# Tuning an antibody against a Niallia DNA-binding protein

The target is a DNA-binding protein from Niallia: MENQIKIICPIDCGNAPKKQVLKEVCMAFALKEITSILEELADNITWNNIGQTSISGKEQVKQALIDDHTDQPTEIHIETIITHGNTGFVNGMVLMKNHHNYAFCHVYQFTSAGKKGKIKEITSYIIKLI

The starting antibody Fv, numbered sequentially along its heavy (HC) and light (LC) chains: VH: QVQLQQSGPGLVKPSGTLSLTCAVSGAGVRGVPQYSWVRQSPGRGLEWIGGILFQGKIYYSPSLKSRVTMSVDQPKNQFSLHLTSVTAADTAVYYCARLSFSHAYWGQGTLVTVSS VL: DIQLTQSPSSLSVSVGDRVTITCRASQAIGDNLAWYQQKPGKAPKLLLYAVDDDDSGVPSRFSGSGSGTDFTLTISSLQPEDFATYYCQHRGDLIFFGGGTKVEIK

In silico complex, binder last:
């Protein structure tokens, strides 16, 4: 029987529907649910992993996710989700089996100021914890 | 592209068990987004039956909870509905669905009739 | 448990009419309210989520409003393709649908 990923989020962590979308995206990344991730991305998505890589284009993001063979985390702790206008933020921690834990912050930019936005830019700050 | 394909019998005898299966292609049945069963009685509204969420959690409608079970077959990428002790009131079109906050995908629907 | 009460249960209207459909939650649900459109013989289609957010391709004549317990769907000028049944939905771990509002040609 495979272990399930433990997801910890405060009770009101997504007390608005747009926060719930970002919560689902964060969980989809952890579960490697690629289709769920791509549904939320603009075709011209830019994903900047600060200090590591930069990926441009939805097909390039798809291929990078397919090629990622890292193990799933054992726990995801979502600390804060904030949305304002066309910008979103999610921060928290990812716990791995081998104690390779990471703090993360993802900054999301949407294509429109309105209701129909897709994610056009993700800026990720991922810091290995000691 | 995500597709949901339903299968299962369209006729069930009273007091029997209604059993349906939903095969999913283009995405994994991993509970993100929720994978659900929803039914609609002829001439009536939509009624959510239950859903599969992340961490293997399965939630049921309070009104049906005593008679319903759902399960996931991960290798086949399928999820199933079992509703026991059926009566004529359970005659409905049954849909499987993949429901995120911003997108919805539905199976083709299966009319299940409960009749002697 | 959350109950969603839609009103009216049906409307008989003409093309070009302004249509207003209401959905009332039995307790506060914030902005976590979606609207579905369903035509006969078809699966429901997500129309609006987060009260007034939409996927691409939803005509601008559809708008939503409300928060807390009282929500409305408005069709500013009804078109022939808008004759359908409309459902409100709230979701958390459980999903709740309203009873539906059938919009029929007069």

All structures and binding effects here are computed predictions, not lab measurements.

## Design 1

Q: Is predicted binding lower or higher after HC Q34H + S100T + H103Y?

A: Much lower. HC His103 originally rests against target Glu39 and hydrogen-bonds to Glu40, while HC Gln34 and Ser100 make little or no contact. Tyrosine may fit that acidic spot poorly, but there is no reliable pose to check.

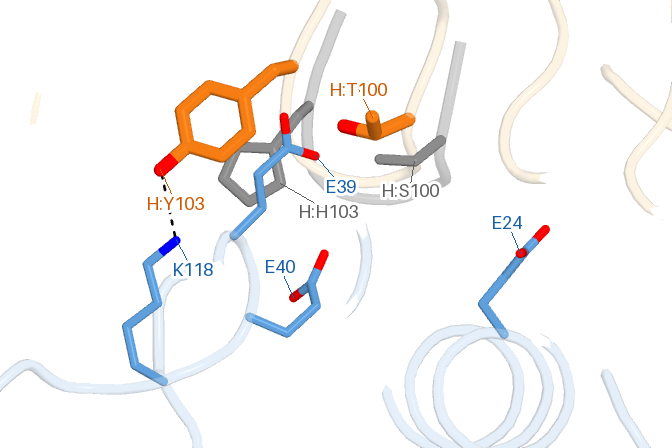
HC H103Y and S100T, with old side chains gray and new ones orange, near target Glu24, Glu39 and Glu40 in blue. Each close-up shows one of several predicted models, with close polar atoms joined by dashes; the text follows the consensus of the predictions, so the two can differ.

## Design 2

Q: Would you expect HC G28S + S100T to help the antibody engage its target?

A: No, it should hinder engagement badly. The backbone of HC Gly28 bonds to target Glu33, possibly relying on glycine's flexibility. However, the variant cannot be placed confidently, and S100T, shared with Design 1, is also a suspect.

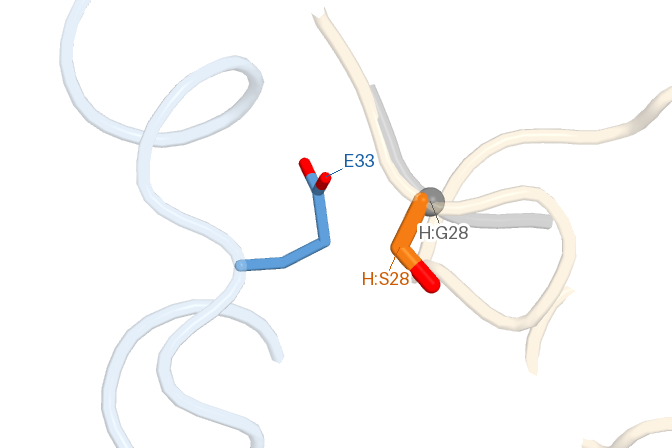
HC G28S beside target Glu33.

## Design 3

Q: What's the verdict on HC Q55T + LC D53E?

A: Unfavourable, with far weaker predicted binding. Beforehand, HC Gln55 lies against target Ile5 and Lys6 and bonds to the Ile5 backbone, while LC Asp53 touches target Lys115. Branched threonine or longer glutamate might disturb these fits, though the new structure is too uncertain to say.

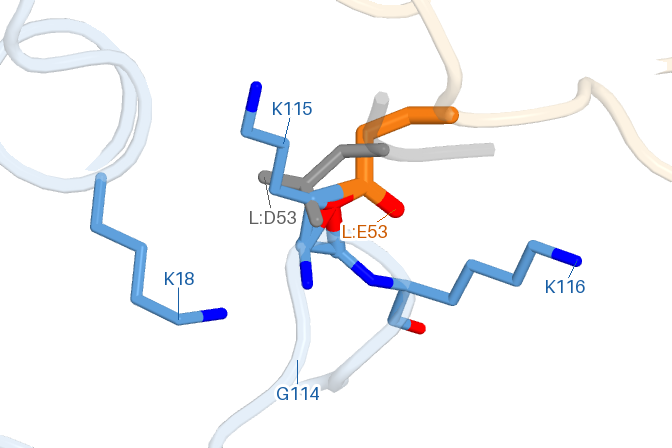
LC D53E near target Lys18, Lys115 and Lys116.

## Design 4

Q: Does modelled binding go down or up with HC F54L + R98P?

A: Far down, and no dependable pose emerges. Proline cannot reproduce HC Arg98's salt bridge to target Glu39 or its hydrogen bond to Ser36. Leucine also removes the HC Phe54 ring that covers target Ile7 and Met27. Either loss could matter.

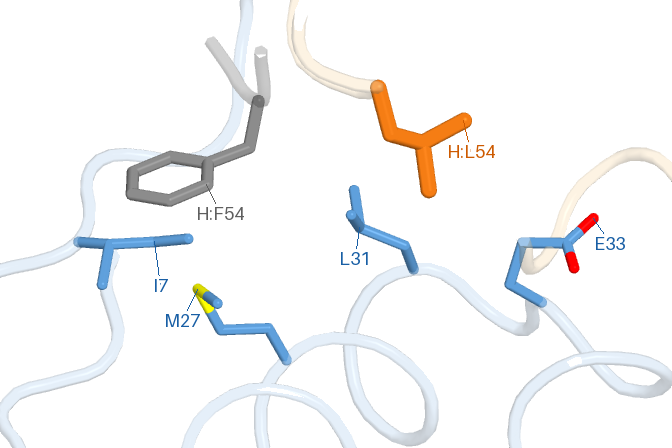
HC F54L, overlaid on the earlier pose, near target Ile7 and Met27.

## Design 5

Q: Should HC Q55G + HC I58F + LC D53A help engagement?

A: Yes, it is predicted to help, and this becomes the best design so far. HC Gly55 gives up glutamine's packing but bonds backbone to backbone with target Ile5. HC Phe58 reaches target Met1, where isoleucine had no steady contact, and LC Ala53 still touches target Lys115.

Nearby, HC Phe54 picks up target Lys23, although HC Val32 loses its bond to target Ser36. Glycine may let the loop settle better, but no swap can take sole credit.

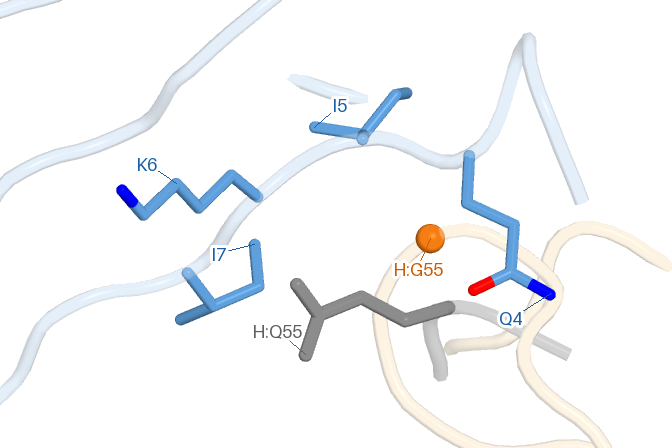
HC Q55G alongside target Gln4 through Ile7.

## Design 6

Q: What's the verdict on HC F54Y + G56M?

A: Favourable: predicted binding improves, and both swaps are kept. HC Tyr54 covers target Ile7, Lys23 and Met27 as phenylalanine did, keeping a ring on a largely greasy patch. HC Met56 grazes target Asn3, where glycine grazed Gln4. Such similar contacts don't explain the gain.

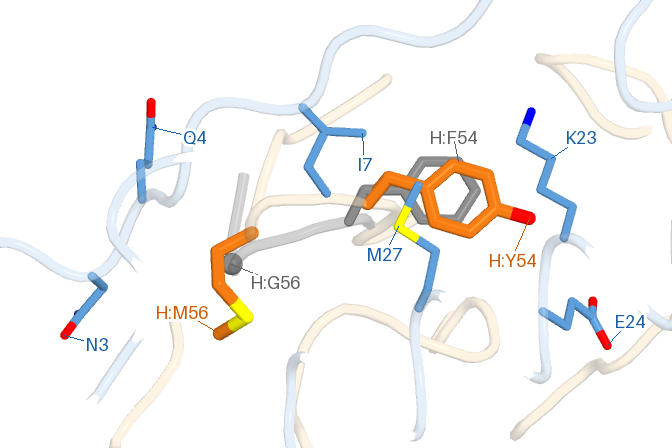
HC F54Y and G56M with target Asn3, Ile7, Lys23 and Met27.

## Design 7

Q: Is computed binding lower or higher after HC P33A + Y54W + H103F?

A: Much lower, with no trustworthy pose. Tryptophan may be too bulky for HC Tyr54's patch, and phenylalanine lacks HC His103's polarity beside target Glu39. HC Pro33 only brushes the target but could hold its loop in shape.

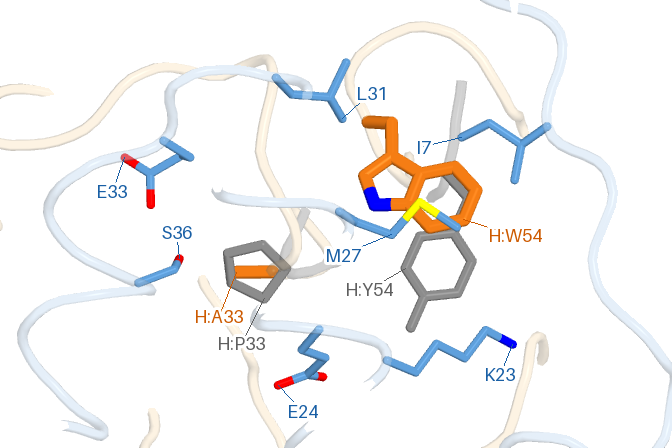
HC Y54W and P33A, overlaid on the earlier pose, near target Ile7, Lys23, Glu24 and Met27.

## Design 8

Q: Would you expect HC Y54D + G55L + S102R to help?

A: No, predicted engagement is about the same, so these swaps are set aside. HC Asp54 loses nearly all the ring's packing, and HC Leu55 leans on target Ile5 without glycine's backbone bond.

Meanwhile, HC Arg102 replaces serine's hydrogen bond to target Glu40 with a salt bridge, touches Val21 and bonds to the Lys115 and Gly117 backbones. Gains and losses plausibly cancel.

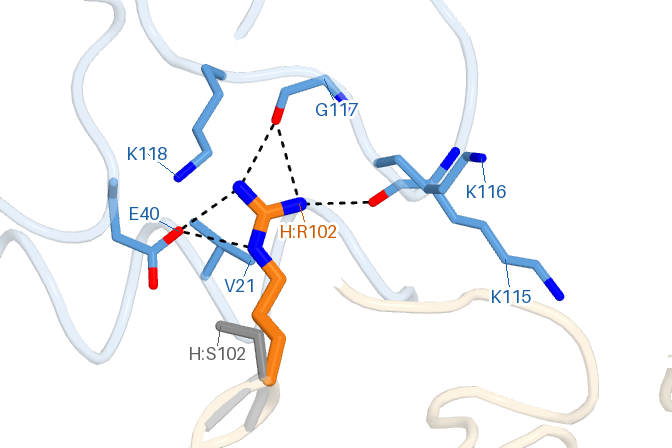
HC S102R among target Val21, Glu40, Lys115 and Gly117.

## Design 9

Q: What's the verdict on HC G55N + F101G?

A: Unfavourable, with weaker modelled binding. HC Asn55 adds packing against target Gln4, Ile5 and Ile7. But removing the HC Phe101 ring sacrifices contact with target Pro17, Gln20 and Val21, and HC Tyr105 loses its bond to target Glu39. These losses probably outweigh the additions.

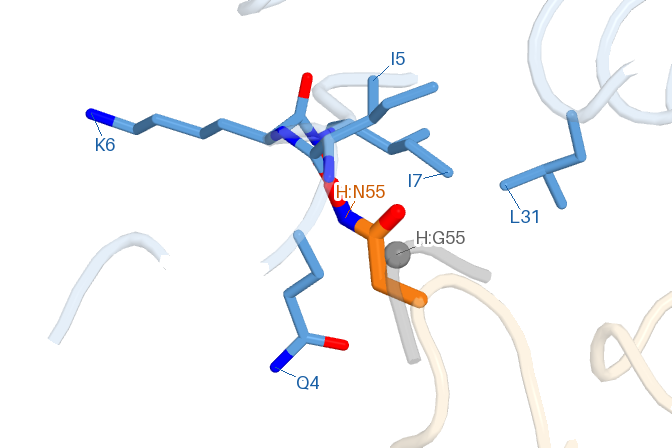
HC G55N beside target Gln4, Ile5 and Ile7.

## Design 10

Q: Is predicted binding lower or higher after HC S102R + LC D31Y?

A: Higher, making this the best design so far. HC Arg102 repeats its Design 8 contacts, now with HC Tyr54 and Gly55 intact. LC Tyr31 gives up aspartate's salt bridge to target Lys115, but spreads across Gly14 through Pro17 and Gln20, hydrogen-bonding to the Gly14 and Ala16 backbones.

A ring with a polar tip seems well suited to this target loop, though the gain belongs to the pair of swaps.

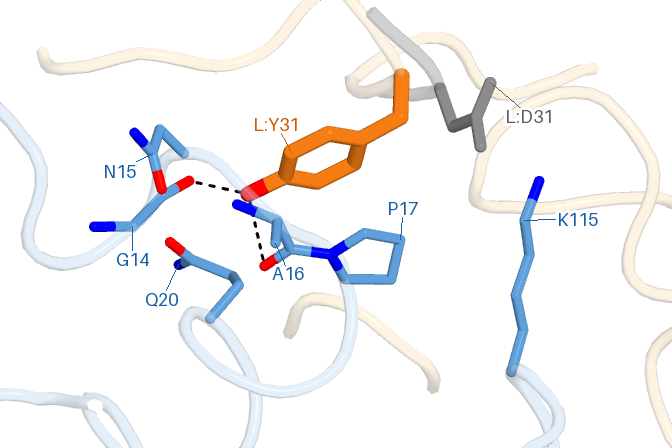
LC D31Y with target Gly14 through Pro17, Gln20 and Lys115.

## Design 11

Q: Would you expect HC F58K + S100H to aid engagement?

A: No, it should hinder it greatly. Both positions previously only skim the target. Now HC Lys58 forms a salt bridge with target Glu2, and HC His100 bonds to target Ser36.

However, HC Val32 loses target Ala28 and Leu31, and HC Arg30 stops packing against target Glu33. The new polar contacts may come at the cost of more valuable packing.

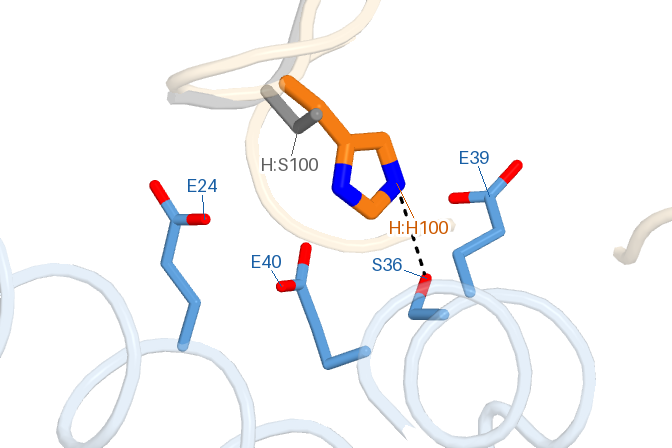
HC S100H near target Glu24, Ser36, Glu39 and Glu40.

## Design 12

Q: What's the verdict on HC H103P + LC Y31D + LC D54L?

A: Unfavourable: predicted binding falls sharply, and the pose is uncertain. The swaps remove side chains that engage separate target sites: HC His103 at Glu39 and Glu40, LC Tyr31 along the Gly14 loop, and LC Asp54 at Lys116. Any of them could contribute.

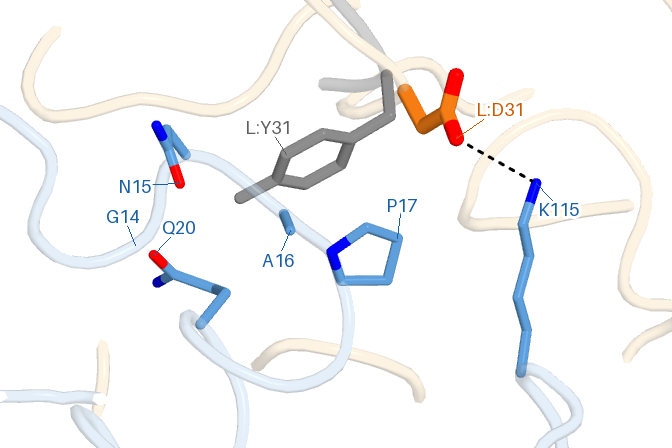
LC Y31D near target Gly14 through Pro17.

## Design 13

Q: Is modelled binding lower or higher after HC G31W + LC Y31L?

A: Far lower. HC Trp31 reaches target Ile5, Leu31 and Glu33, where glycine hardly made contact. LC Leu31, with no hydroxyl or ring, retains only target Pro17.

HC Gly55's bond to target Ile5 also disappears, as do HC Val32's contact with target Ala28 and LC Arg91's salt bridge to target Glu24. Tryptophan's bulk may be shifting the interface.

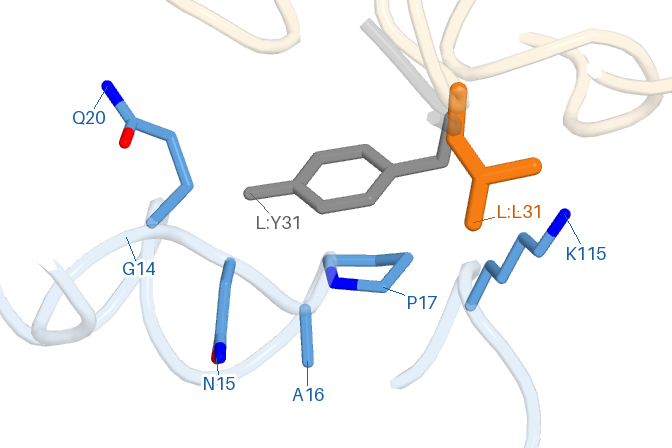
LC Y31L beside target Gly14 through Pro17 and Gln20.

## Design 14

Q: Should HC G31I + Y105N help the antibody engage?

A: No, it is predicted to hurt badly. HC Ile31 presses against target Leu31, but HC Val32 loses that residue and target Ala28, hinting again at crowding. HC Asn105, shorter than tyrosine, no longer hydrogen-bonds to target Glu39.

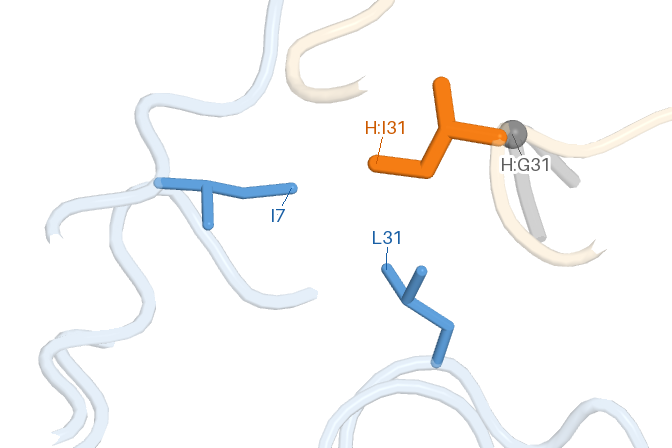
HC G31I near target Ile7 and Leu31.

## What this target wants

Design 10 is the overall best, with far better predicted binding than the start. It carries HC F54Y + Q55G + G56M + I58F + S102R and LC D31Y + D53A.

Final sequence: VH: QVQLQQSGPGLVKPSGTLSLTCAVSGAGVRGVPQYSWVRQSPGRGLEWIGGILYGMKFYYSPSLKSRVTMSVDQPKNQFSLHLTSVTAADTAVYYCARLSFRHAYWGQGTLVTVSS VL: DIQLTQSPSSLSVSVGDRVTITCRASQAIGYNLAWYQQKPGKAPKLLLYAVDADDSGVPSRFSGSGSGTDFTLTISSLQPEDFATYYCQHRGDLIFFGGGTKVEIK

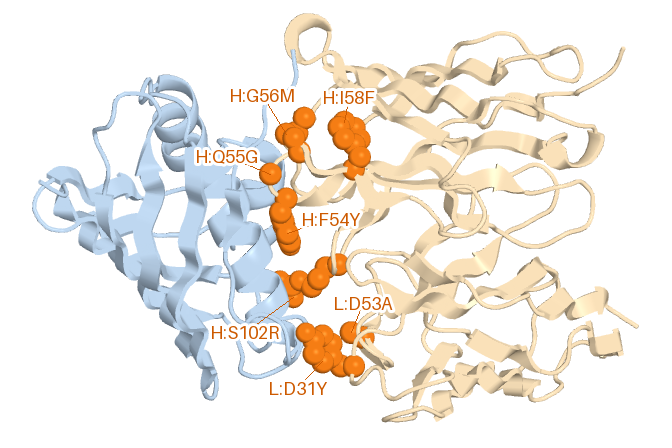
The final complex, with the target pale blue, the binder pale orange and changed side chains as orange spheres.

The predictions favour aromatic rings on the target's packing surfaces: HC Tyr54 on Ile7, Lys23 and Met27, HC Phe101 on Pro17, Gln20 and Val21, and LC Tyr31 along the Gly14 loop. Compact, hydrophobic HC Val32 covers target Ala28 and Leu31.

They also favour complementary charges and hydrogen bonds. HC Arg98, Arg102, His103 and Tyr105, with LC Arg91, meet the target's acidic Glu24, Glu33, Glu39 and Glu40. LC Asp52 and Asp54 pair with target Lys115 and Lys116.

Small residues appear to suit HC Gly28, Gly31, Gly55 and Ser100. Because swaps always come in groups, each preference is an inference. Still, the predictions argue against stripping the contact rings, putting proline at HC 98 or 103, or adding bulk that gains contacts while loosening HC Val32.